# Minibinder variants against a MoaD/ThiS family protein

The target is a MoaD/ThiS family protein from the TACK group of archaea, possibly one domain of a longer chain.

Target sequence: MRETIKVSIAGDDVELPANTRLSDLYDLLGFSRWEILLLINGKPCSDDRYLEEGDLITWIRITYHESPVRDG

Starting minibinder, 84 residues: MWERVDVEAAKGSPFYIVIERDKDTGIFRATLYEVRDGRRYTIERVEARTFQNAAAEVILKAFRYYPSPAFERFWQDLLARAEQ

A model of the two together, with the target as the first chain:
Amino acid sequence: MRETIKVSIAGDDVELPANTRLSDLYDLLGFSRWEILLLINGKPCSDDRYLEEGDLITWIRITYHESPVRDG
Amino acid sequence: MWERVDVEAAKGSPFYIVIERDKDTGIFRATLYEVRDGRRYTIERVEARTFQNAAAEVILKAFRYYPSPAFERFWQDLLARAEQ
Repeated sequence: MRETIKVSIAGDDVELPANTRLSDLYDLLGFSRWEILLLINGKPCSDDRYLEEGDLITWIRITYHESPVRDG
Repeated sequence: MWERVDVEAAKGSPFYIVIERDKDTGIFRATLYEVRDGRRYTIERVEARTFQNAAAEVILKAFRYYPSPAFERFWQDLLARAEQ
């Protein structure tokens, strides 16, 4: 078991604890959980997924430029 | 009671995703809609304890059960935002 892993976050190499879960990245990156959909290797996945050596992390920034939330 | 927390849309796509959170339970619900001929159709709907899981599951289920060029284009347009 490794003590750290190396992943790519938006193209930058980052070392993280080996037990880091995808959801931990919200706190580490200062993201709002309600504004960012995280992706691993271009795919959406469960926030419980542990990160693995070599994972490529990107995200979709959520915008509210579409219709008002009250479209009824 | 559901409150809307997010809408994902792509210019020129008939698809969009609405993510809502139940104020009482904290449960998230993600719904994929398709608009055709002025009518809105529910394609997939999921509930999950987190924003990430609800959004991820509705997209993955749509690919599994509604694989179409139009949905694939919608997803690719969303992915283009992932680099920003």

The target's site includes strand residues Leu37 to Leu39 and Thr58 to Arg61, helical Tyr26, and loops carrying Trp34, Pro44 to Asp47, and Ile62 to Tyr64. All structures here are predicted, and binding outcomes are inferred from them, never measured.

Each swap is made in the working design, meaning the best binder so far.

## 1. Leu60Tyr

Leu60Tyr is predicted to bind far worse than the start. Leucine, in the binder's first helix, rests against target Pro44, and with tyrosine the binder has no reliable placement. The larger ring may not fit there.

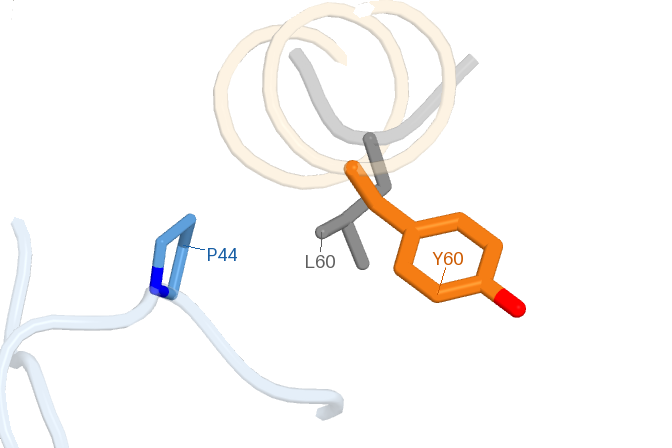
Leu60Tyr beside target Pro44, with the old side chain gray, the new one orange and target residues blue. Dashes in these pictures mark polar contacts in a single prediction; a bond that most other predictions lack is treated as absent in the text.

## 2. Asn53Asp

With Asn53Asp, predicted binding is far weaker. The first-helix asparagine hydrogen-bonds to target Ser46 and the Asp47 backbone, while the variant's position is uncertain. A negative charge near target Asp47 may be costly, at least in this sequence.

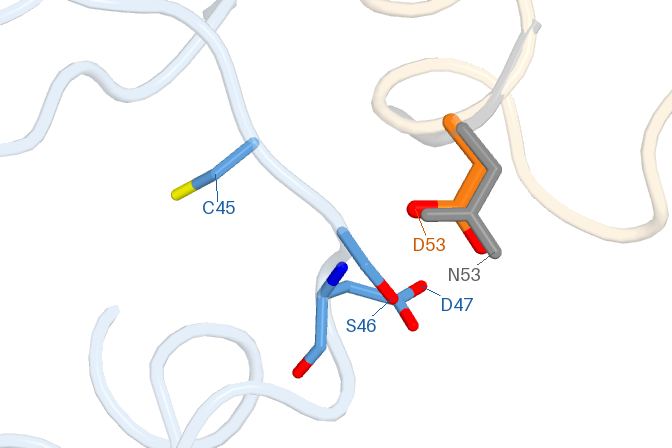
Asn53Asp laid onto the earlier pose, by target Cys45, Ser46 and Asp47.

## 3. Trp75Asp

Trp75Asp is much less likely to bind, by the model. From the second helix, tryptophan covers target Leu39, Pro44 and Ile60. No convincing complex forms with aspartate, probably because a small, charged group cannot cover this nonpolar patch.

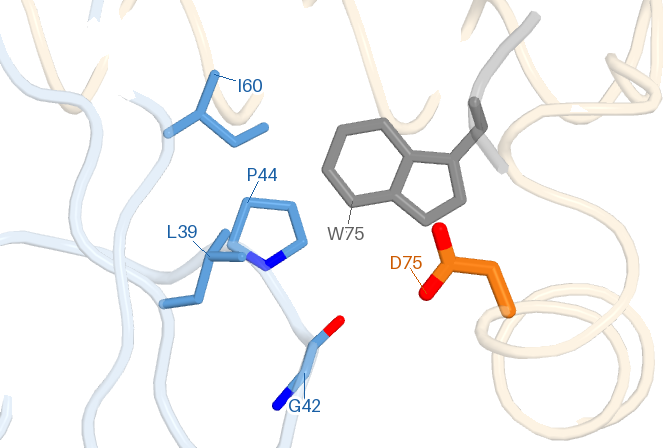
Trp75Asp laid onto the earlier pose, by target Leu39, Pro44 and Ile60.

## 4. Glu8Ile

Glu8Ile is predicted to bind better and becomes the working design. Both residues meet target Ile62 from the first strand, but isoleucine plausibly makes the better hydrophobic partner. The gain comes despite a lost salt bridge between binder Arg40 and target Asp71.

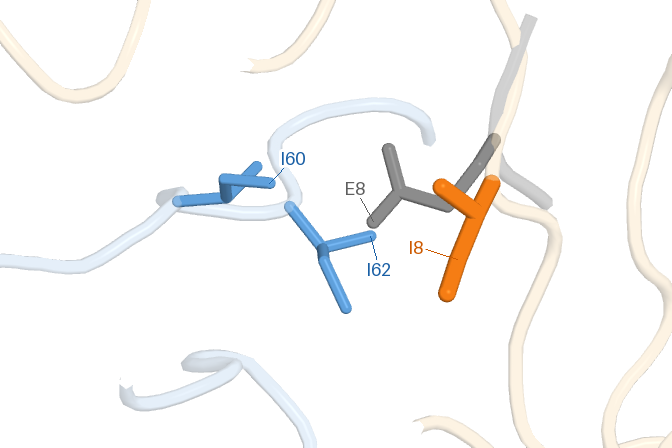
Glu8Ile near target Ile60 and Ile62.

## 5. Phe51Leu

Phe51Leu leaves predicted binding about the same and is not kept. In the first helix, leucine retains target Trp34 and Ile62 but loses Arg33, while binder Leu79 gains target Gly42. An aromatic ring seems dispensable here.

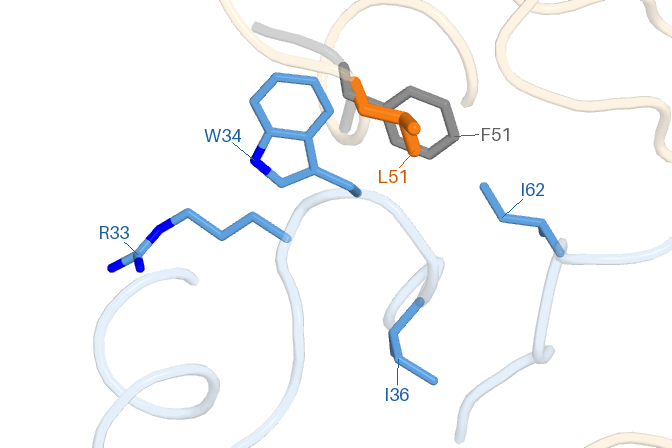
Phe51Leu among target Arg33, Trp34 and Ile62.

## 6. Asn53Met and Ala56Gly

Together, Asn53Met and Ala56Gly make predicted binding far weaker, and the binder cannot be placed reliably. Methionine lacks the amide that bonds to target Ser46 and Asp47, and glycine removes the methyl against target Pro44 and Cys45. Glycine may also loosen the first helix, but neither swap is isolated.

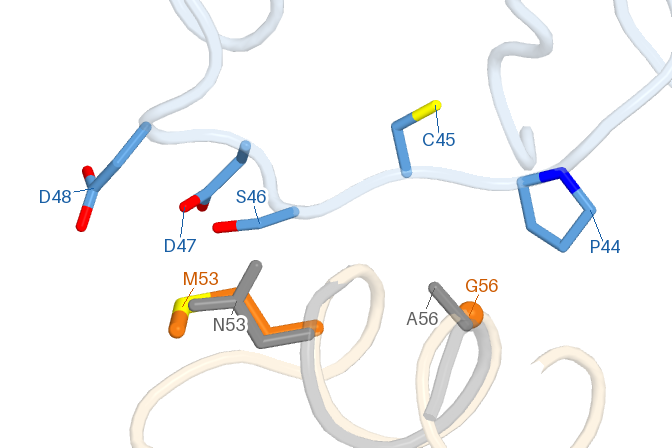
Asn53Met and Ala56Gly along target Pro44 to Asp48.

## 7. Phe51Tyr

The Phe51Tyr design is predicted to bind worse. Tyrosine meets target Arg33, Trp34 and Ile62 just as phenylalanine does, so the contacts do not explain the loss. Its hydroxyl may be awkward to bury.

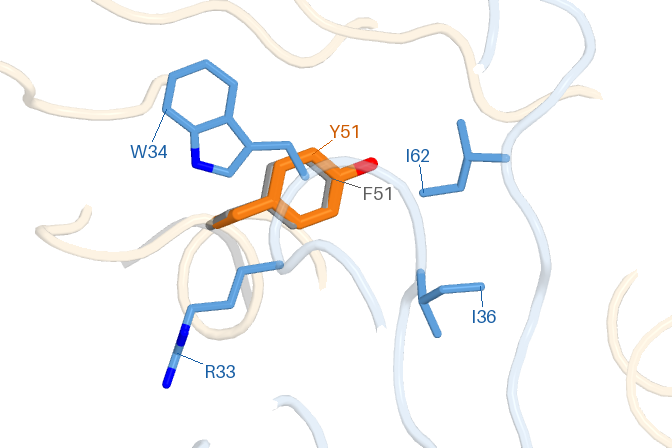
Phe51Tyr among target Arg33, Trp34 and Ile62.

## 8. Gln52Phe

By the model, Gln52Phe is far less likely to bind. This first-helix glutamine lies against target Leu38 and Asp47, hydrogen-bonding to Tyr26 and the backbones of Leu38 and Cys45. A phenyl ring cannot supply those bonds, which likely explains why no dependable pose emerges.

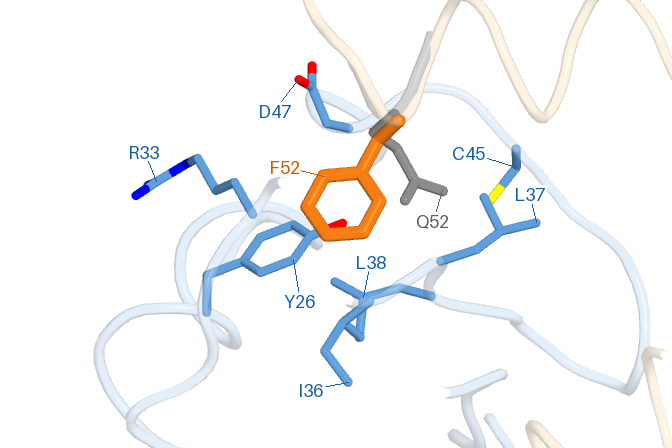
Gln52Phe laid onto the earlier pose, by target Tyr26, Leu38, Cys45 and Asp47.

## 9. Arg81Ile and Ala82Leu

Predicted binding is weaker with Arg81Ile and Ala82Leu. At the end of the second helix, arginine's hydrogen bond to the target Arg61 backbone disappears, and isoleucine finds no lasting partner. In the following loop, leucine keeps alanine's contact with target Ile60 and adds Trp59. The lost bond may outweigh the added packing, though the effects cannot be separated.

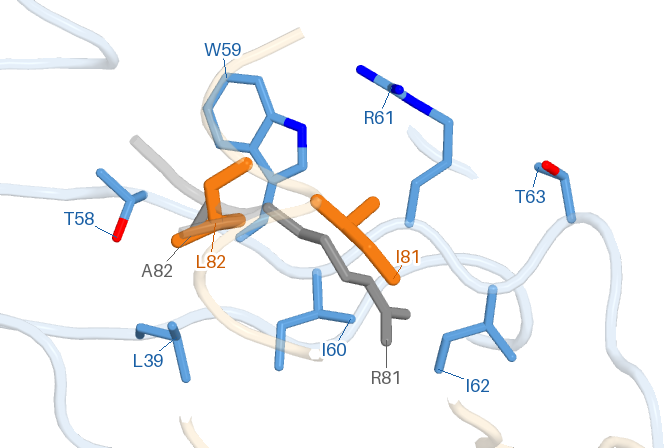
Arg81Ile and Ala82Leu near target Trp59, Ile60 and Arg61.

## 10. Ala56Ile

Ala56Ile is predicted to bind far worse. Alanine sits against target Pro44 and Cys45, whereas isoleucine leaves the binding mode unresolved. A branched side chain probably needs more room than this loop allows.

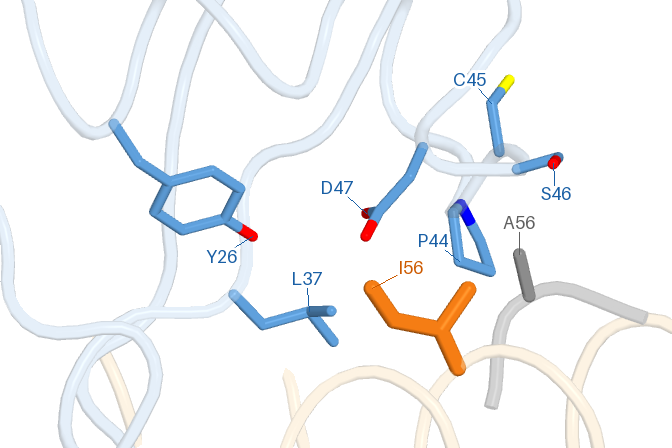
Ala56Ile facing target Leu37, Pro44 and Cys45.

## 11. Val7Arg

Val7Arg makes little difference to predicted binding, so valine stays. Either first-strand side chain only grazes target Ile62 and Tyr64, which may explain the tolerance. Binder Arg81 loses its bond to the target Arg61 backbone, suggesting that bond is not essential.

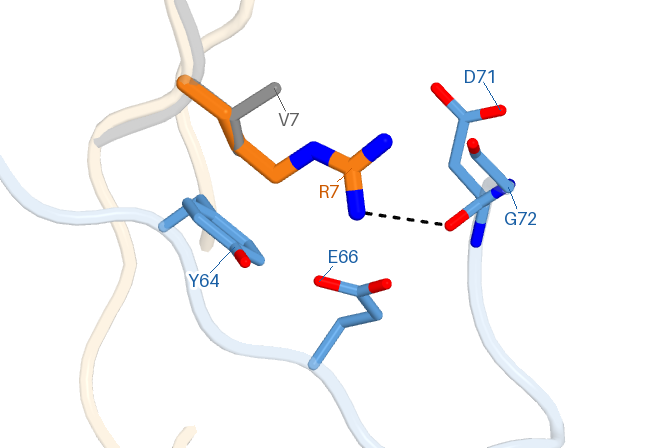
Val7Arg near target Tyr64, Glu66 and Asp71, with the old binder laid onto the new pose.

## 12. Asp6Val and Ala56Gln

The design with Asp6Val and Ala56Gln is much less likely to bind, by the model. The original aspartate contacts target Ile62, and the alanine Pro44 and Cys45, but the variant has no trustworthy pose. Crowding at binder position 56 would fit design 10, although valine may contribute.

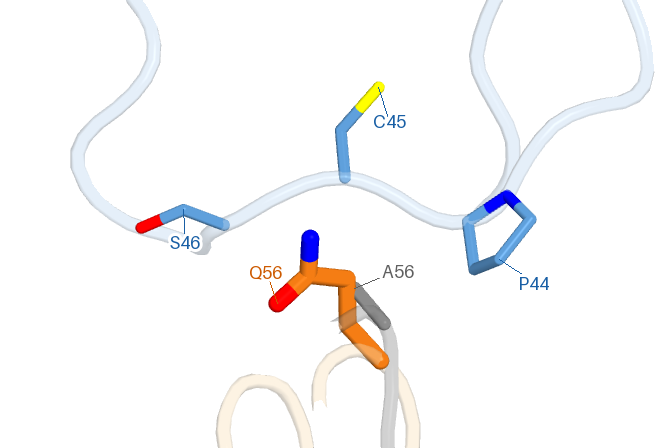
Ala56Gln facing target Pro44, Cys45 and Ser46.

## 13. Asp6Phe

Asp6Phe weakens predicted binding. Aspartate in the first strand lies against target Ile62, while phenylalanine merely brushes Trp34, Ile62 and Tyr64. Binder Arg4 replaces Val5 against target Trp34, and binder Arg81 loses its bond to the target backbone. The ring may displace the strand without finding a snug fit.

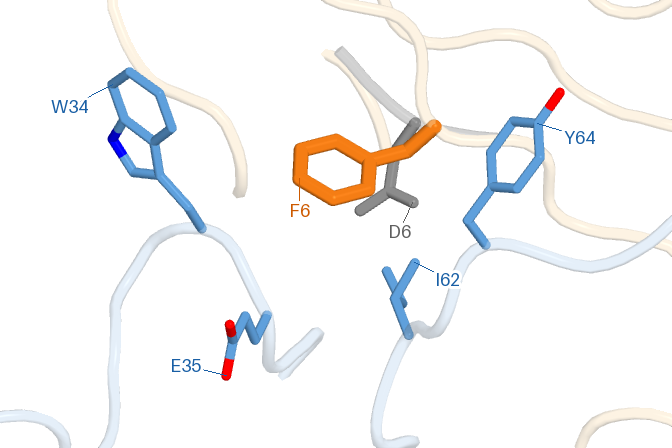
Asp6Phe near target Trp34, Ile62 and Tyr64.

## 14. Asp37Glu and Asn53Asp

With Asp37Glu and Asn53Asp, predicted binding is essentially unchanged, and neither is kept. Binder loop position 37 has no persistent target contact either way. Binder Asp53 preserves the hydrogen bonds to target Ser46 and Asp47, despite the nearby negative charges of Asp47 and Asp48. Binder Ala9 gains target Pro68, and binder Phe51 loses target Arg33.

Asn53Asp fares far worse in design 2. Ile8 or Glu37 in the binder may cushion it here, but the contacts do not show how.

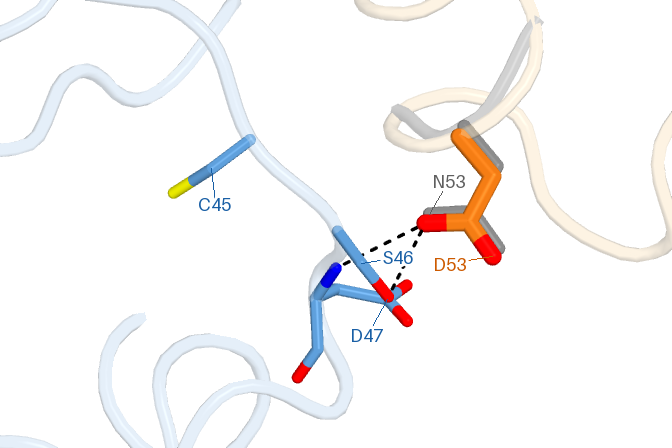
Asn53Asp beside target Cys45, Ser46 and Asp47.

## 15. Leu78Ile

Leu78Ile is predicted to bind about as well as the working design, which stays. In the second helix, isoleucine turns a glancing contact with target Ile60 into firmer packing, without evident benefit.

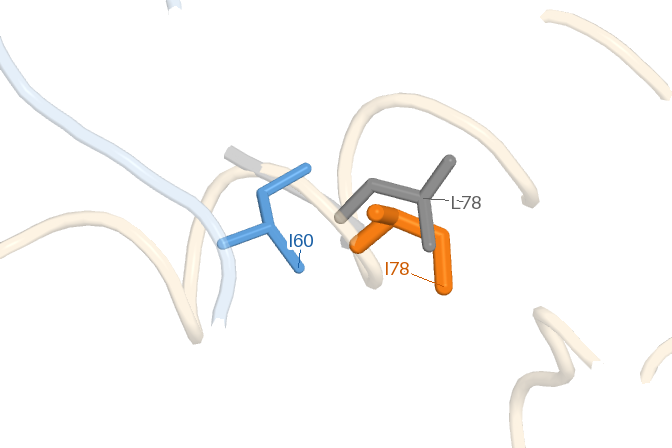
Leu78Ile beside target Ile60.

## 16. Ala56Val

Predicted binding falls sharply with Ala56Val. Alanine's fit against target Pro44 and Cys45 gives way to an uncertain pose. Even valine appears too bulky, and its lower helix propensity may add to the cost.

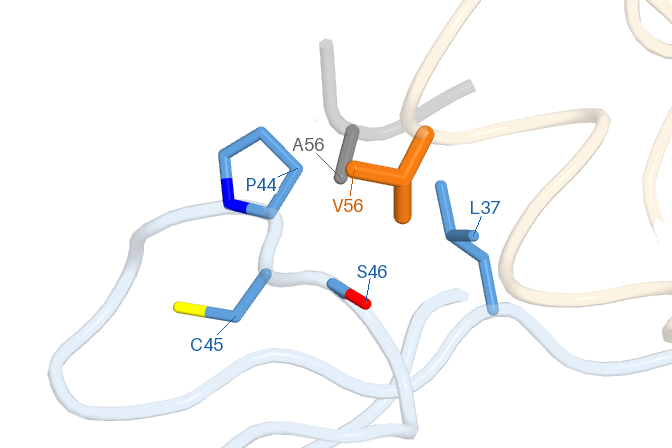
Ala56Val facing target Leu37, Pro44 and Cys45.

## 17. Asp6Gly

Asp6Gly is more likely to bind, by the model, and is carried forward. Glycine trades aspartate's packing against target Ile62 for light contact with Ile62 to Tyr64, while binder Val7 gains a backbone-to-backbone hydrogen bond with target Thr63. Binder Leu79 also gains target Gly42, and binder Phe51 loses target Arg33. Removing the side chain may let the two backbones approach and pair.

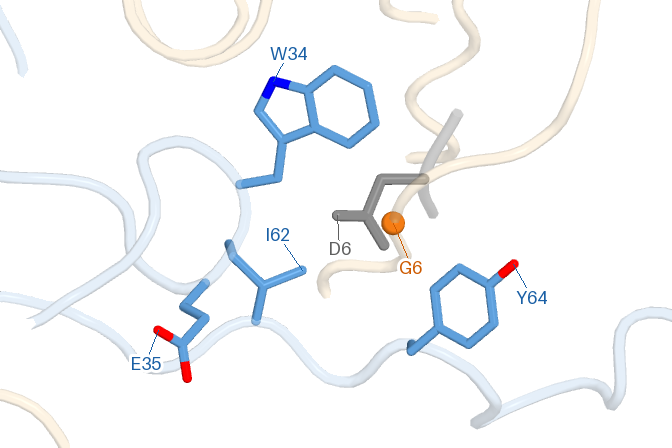
Asp6Gly near target Trp34, Ile62 and Tyr64.

## 18. Phe51Leu

Phe51Leu, now alongside Gly6, is predicted to bind better and joins the working design. Both side chains contact target Trp34 and Ile62, so contacts alone do not explain the gain. Since the same swap is neutral in design 5, glycine may shift the interface in a way that suits leucine.

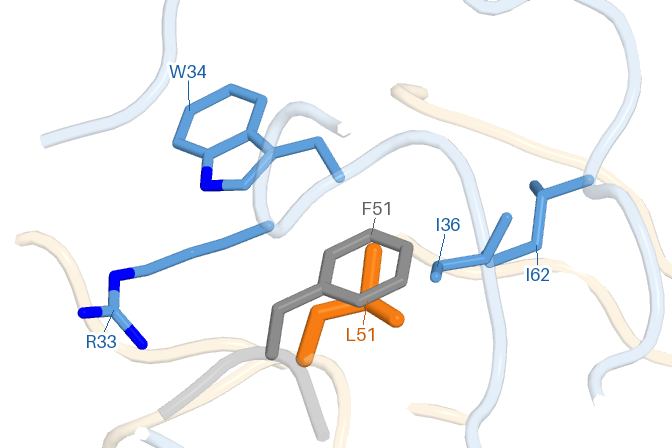
Phe51Leu among target Arg33, Trp34 and Ile62.

## 19. Val7Leu and Glu83Asn

Predicted binding is stronger with Val7Leu and Glu83Asn, and both are kept. Leucine maintains the backbone pairing with target Thr63, though another hydrogen bond to that residue drops away. In the binder's terminal loop, glutamate has no stable partner, whereas asparagine nestles against target Ala10, Thr58 and Trp59. It bonds to the Trp59 backbone through both its side chain and its own backbone. This attachment could explain the gain, but neither swap is tested alone.

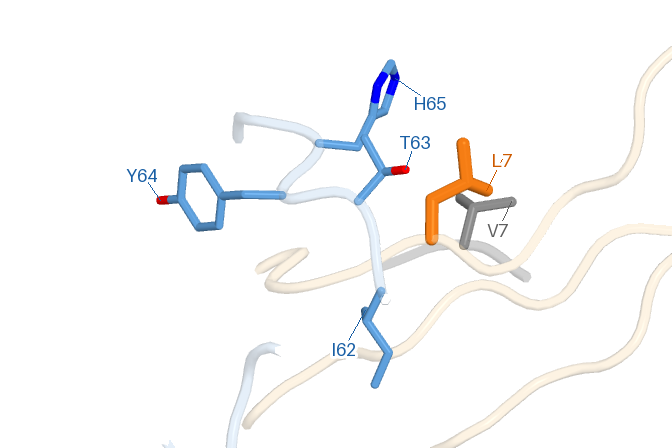
Val7Leu along target Ile62, Thr63, Tyr64 and His65.

## The resulting binder

Design 19 is the best overall and is predicted to bind far better than the start, with a confidently modelled interface. It carries Asp6Gly, Val7Leu, Glu8Ile, Phe51Leu and Glu83Asn.

Final sequence: MWERVGLIAAKGSPFYIVIERDKDTGIFRATLYEVRDGRRYTIERVEARTLQNAAAEVILKAFRYYPSPAFERFWQDLLARANQ

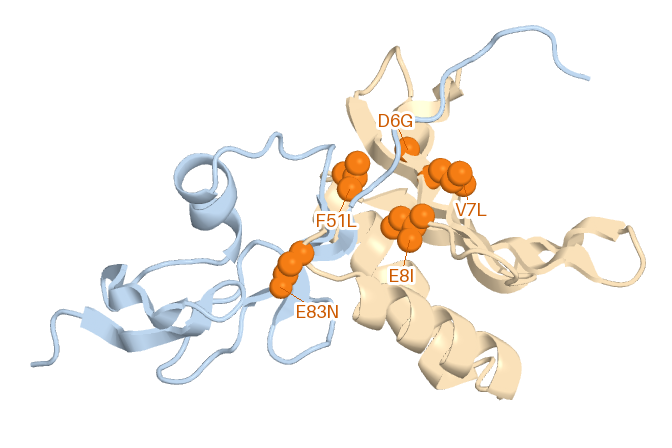
The final complex, with the target pale blue, the binder pale orange and side chains that differ from the start as orange spheres.

## What the predictions favor

The predictions favor a closely fitted first helix. Binder Gln52 supplies an amide for target Tyr26 and the nearby backbone, while binder Ala56 and Leu60 rest against target Pro44. Asparagine is the safer choice at binder position 53, since aspartate is tolerated in only one of two backgrounds.

Nonpolar target surfaces favor hydrophobic binder residues: Trp75 over target Leu39, Pro44 and Ile60, Ile8 against target Ile62, and Leu51 against target Trp34 and Ile62. Leucine's advantage appears only with binder Gly6, which accompanies backbone pairing to target Thr63. Binder Asn83 offers further pairing at target Trp59, with a benefit seen only together with Leu7.

In the binder, the predictions argue against anything larger than alanine at 56, phenylalanine at 6 or 52, tyrosine at 51 or 60, and aspartate at 75.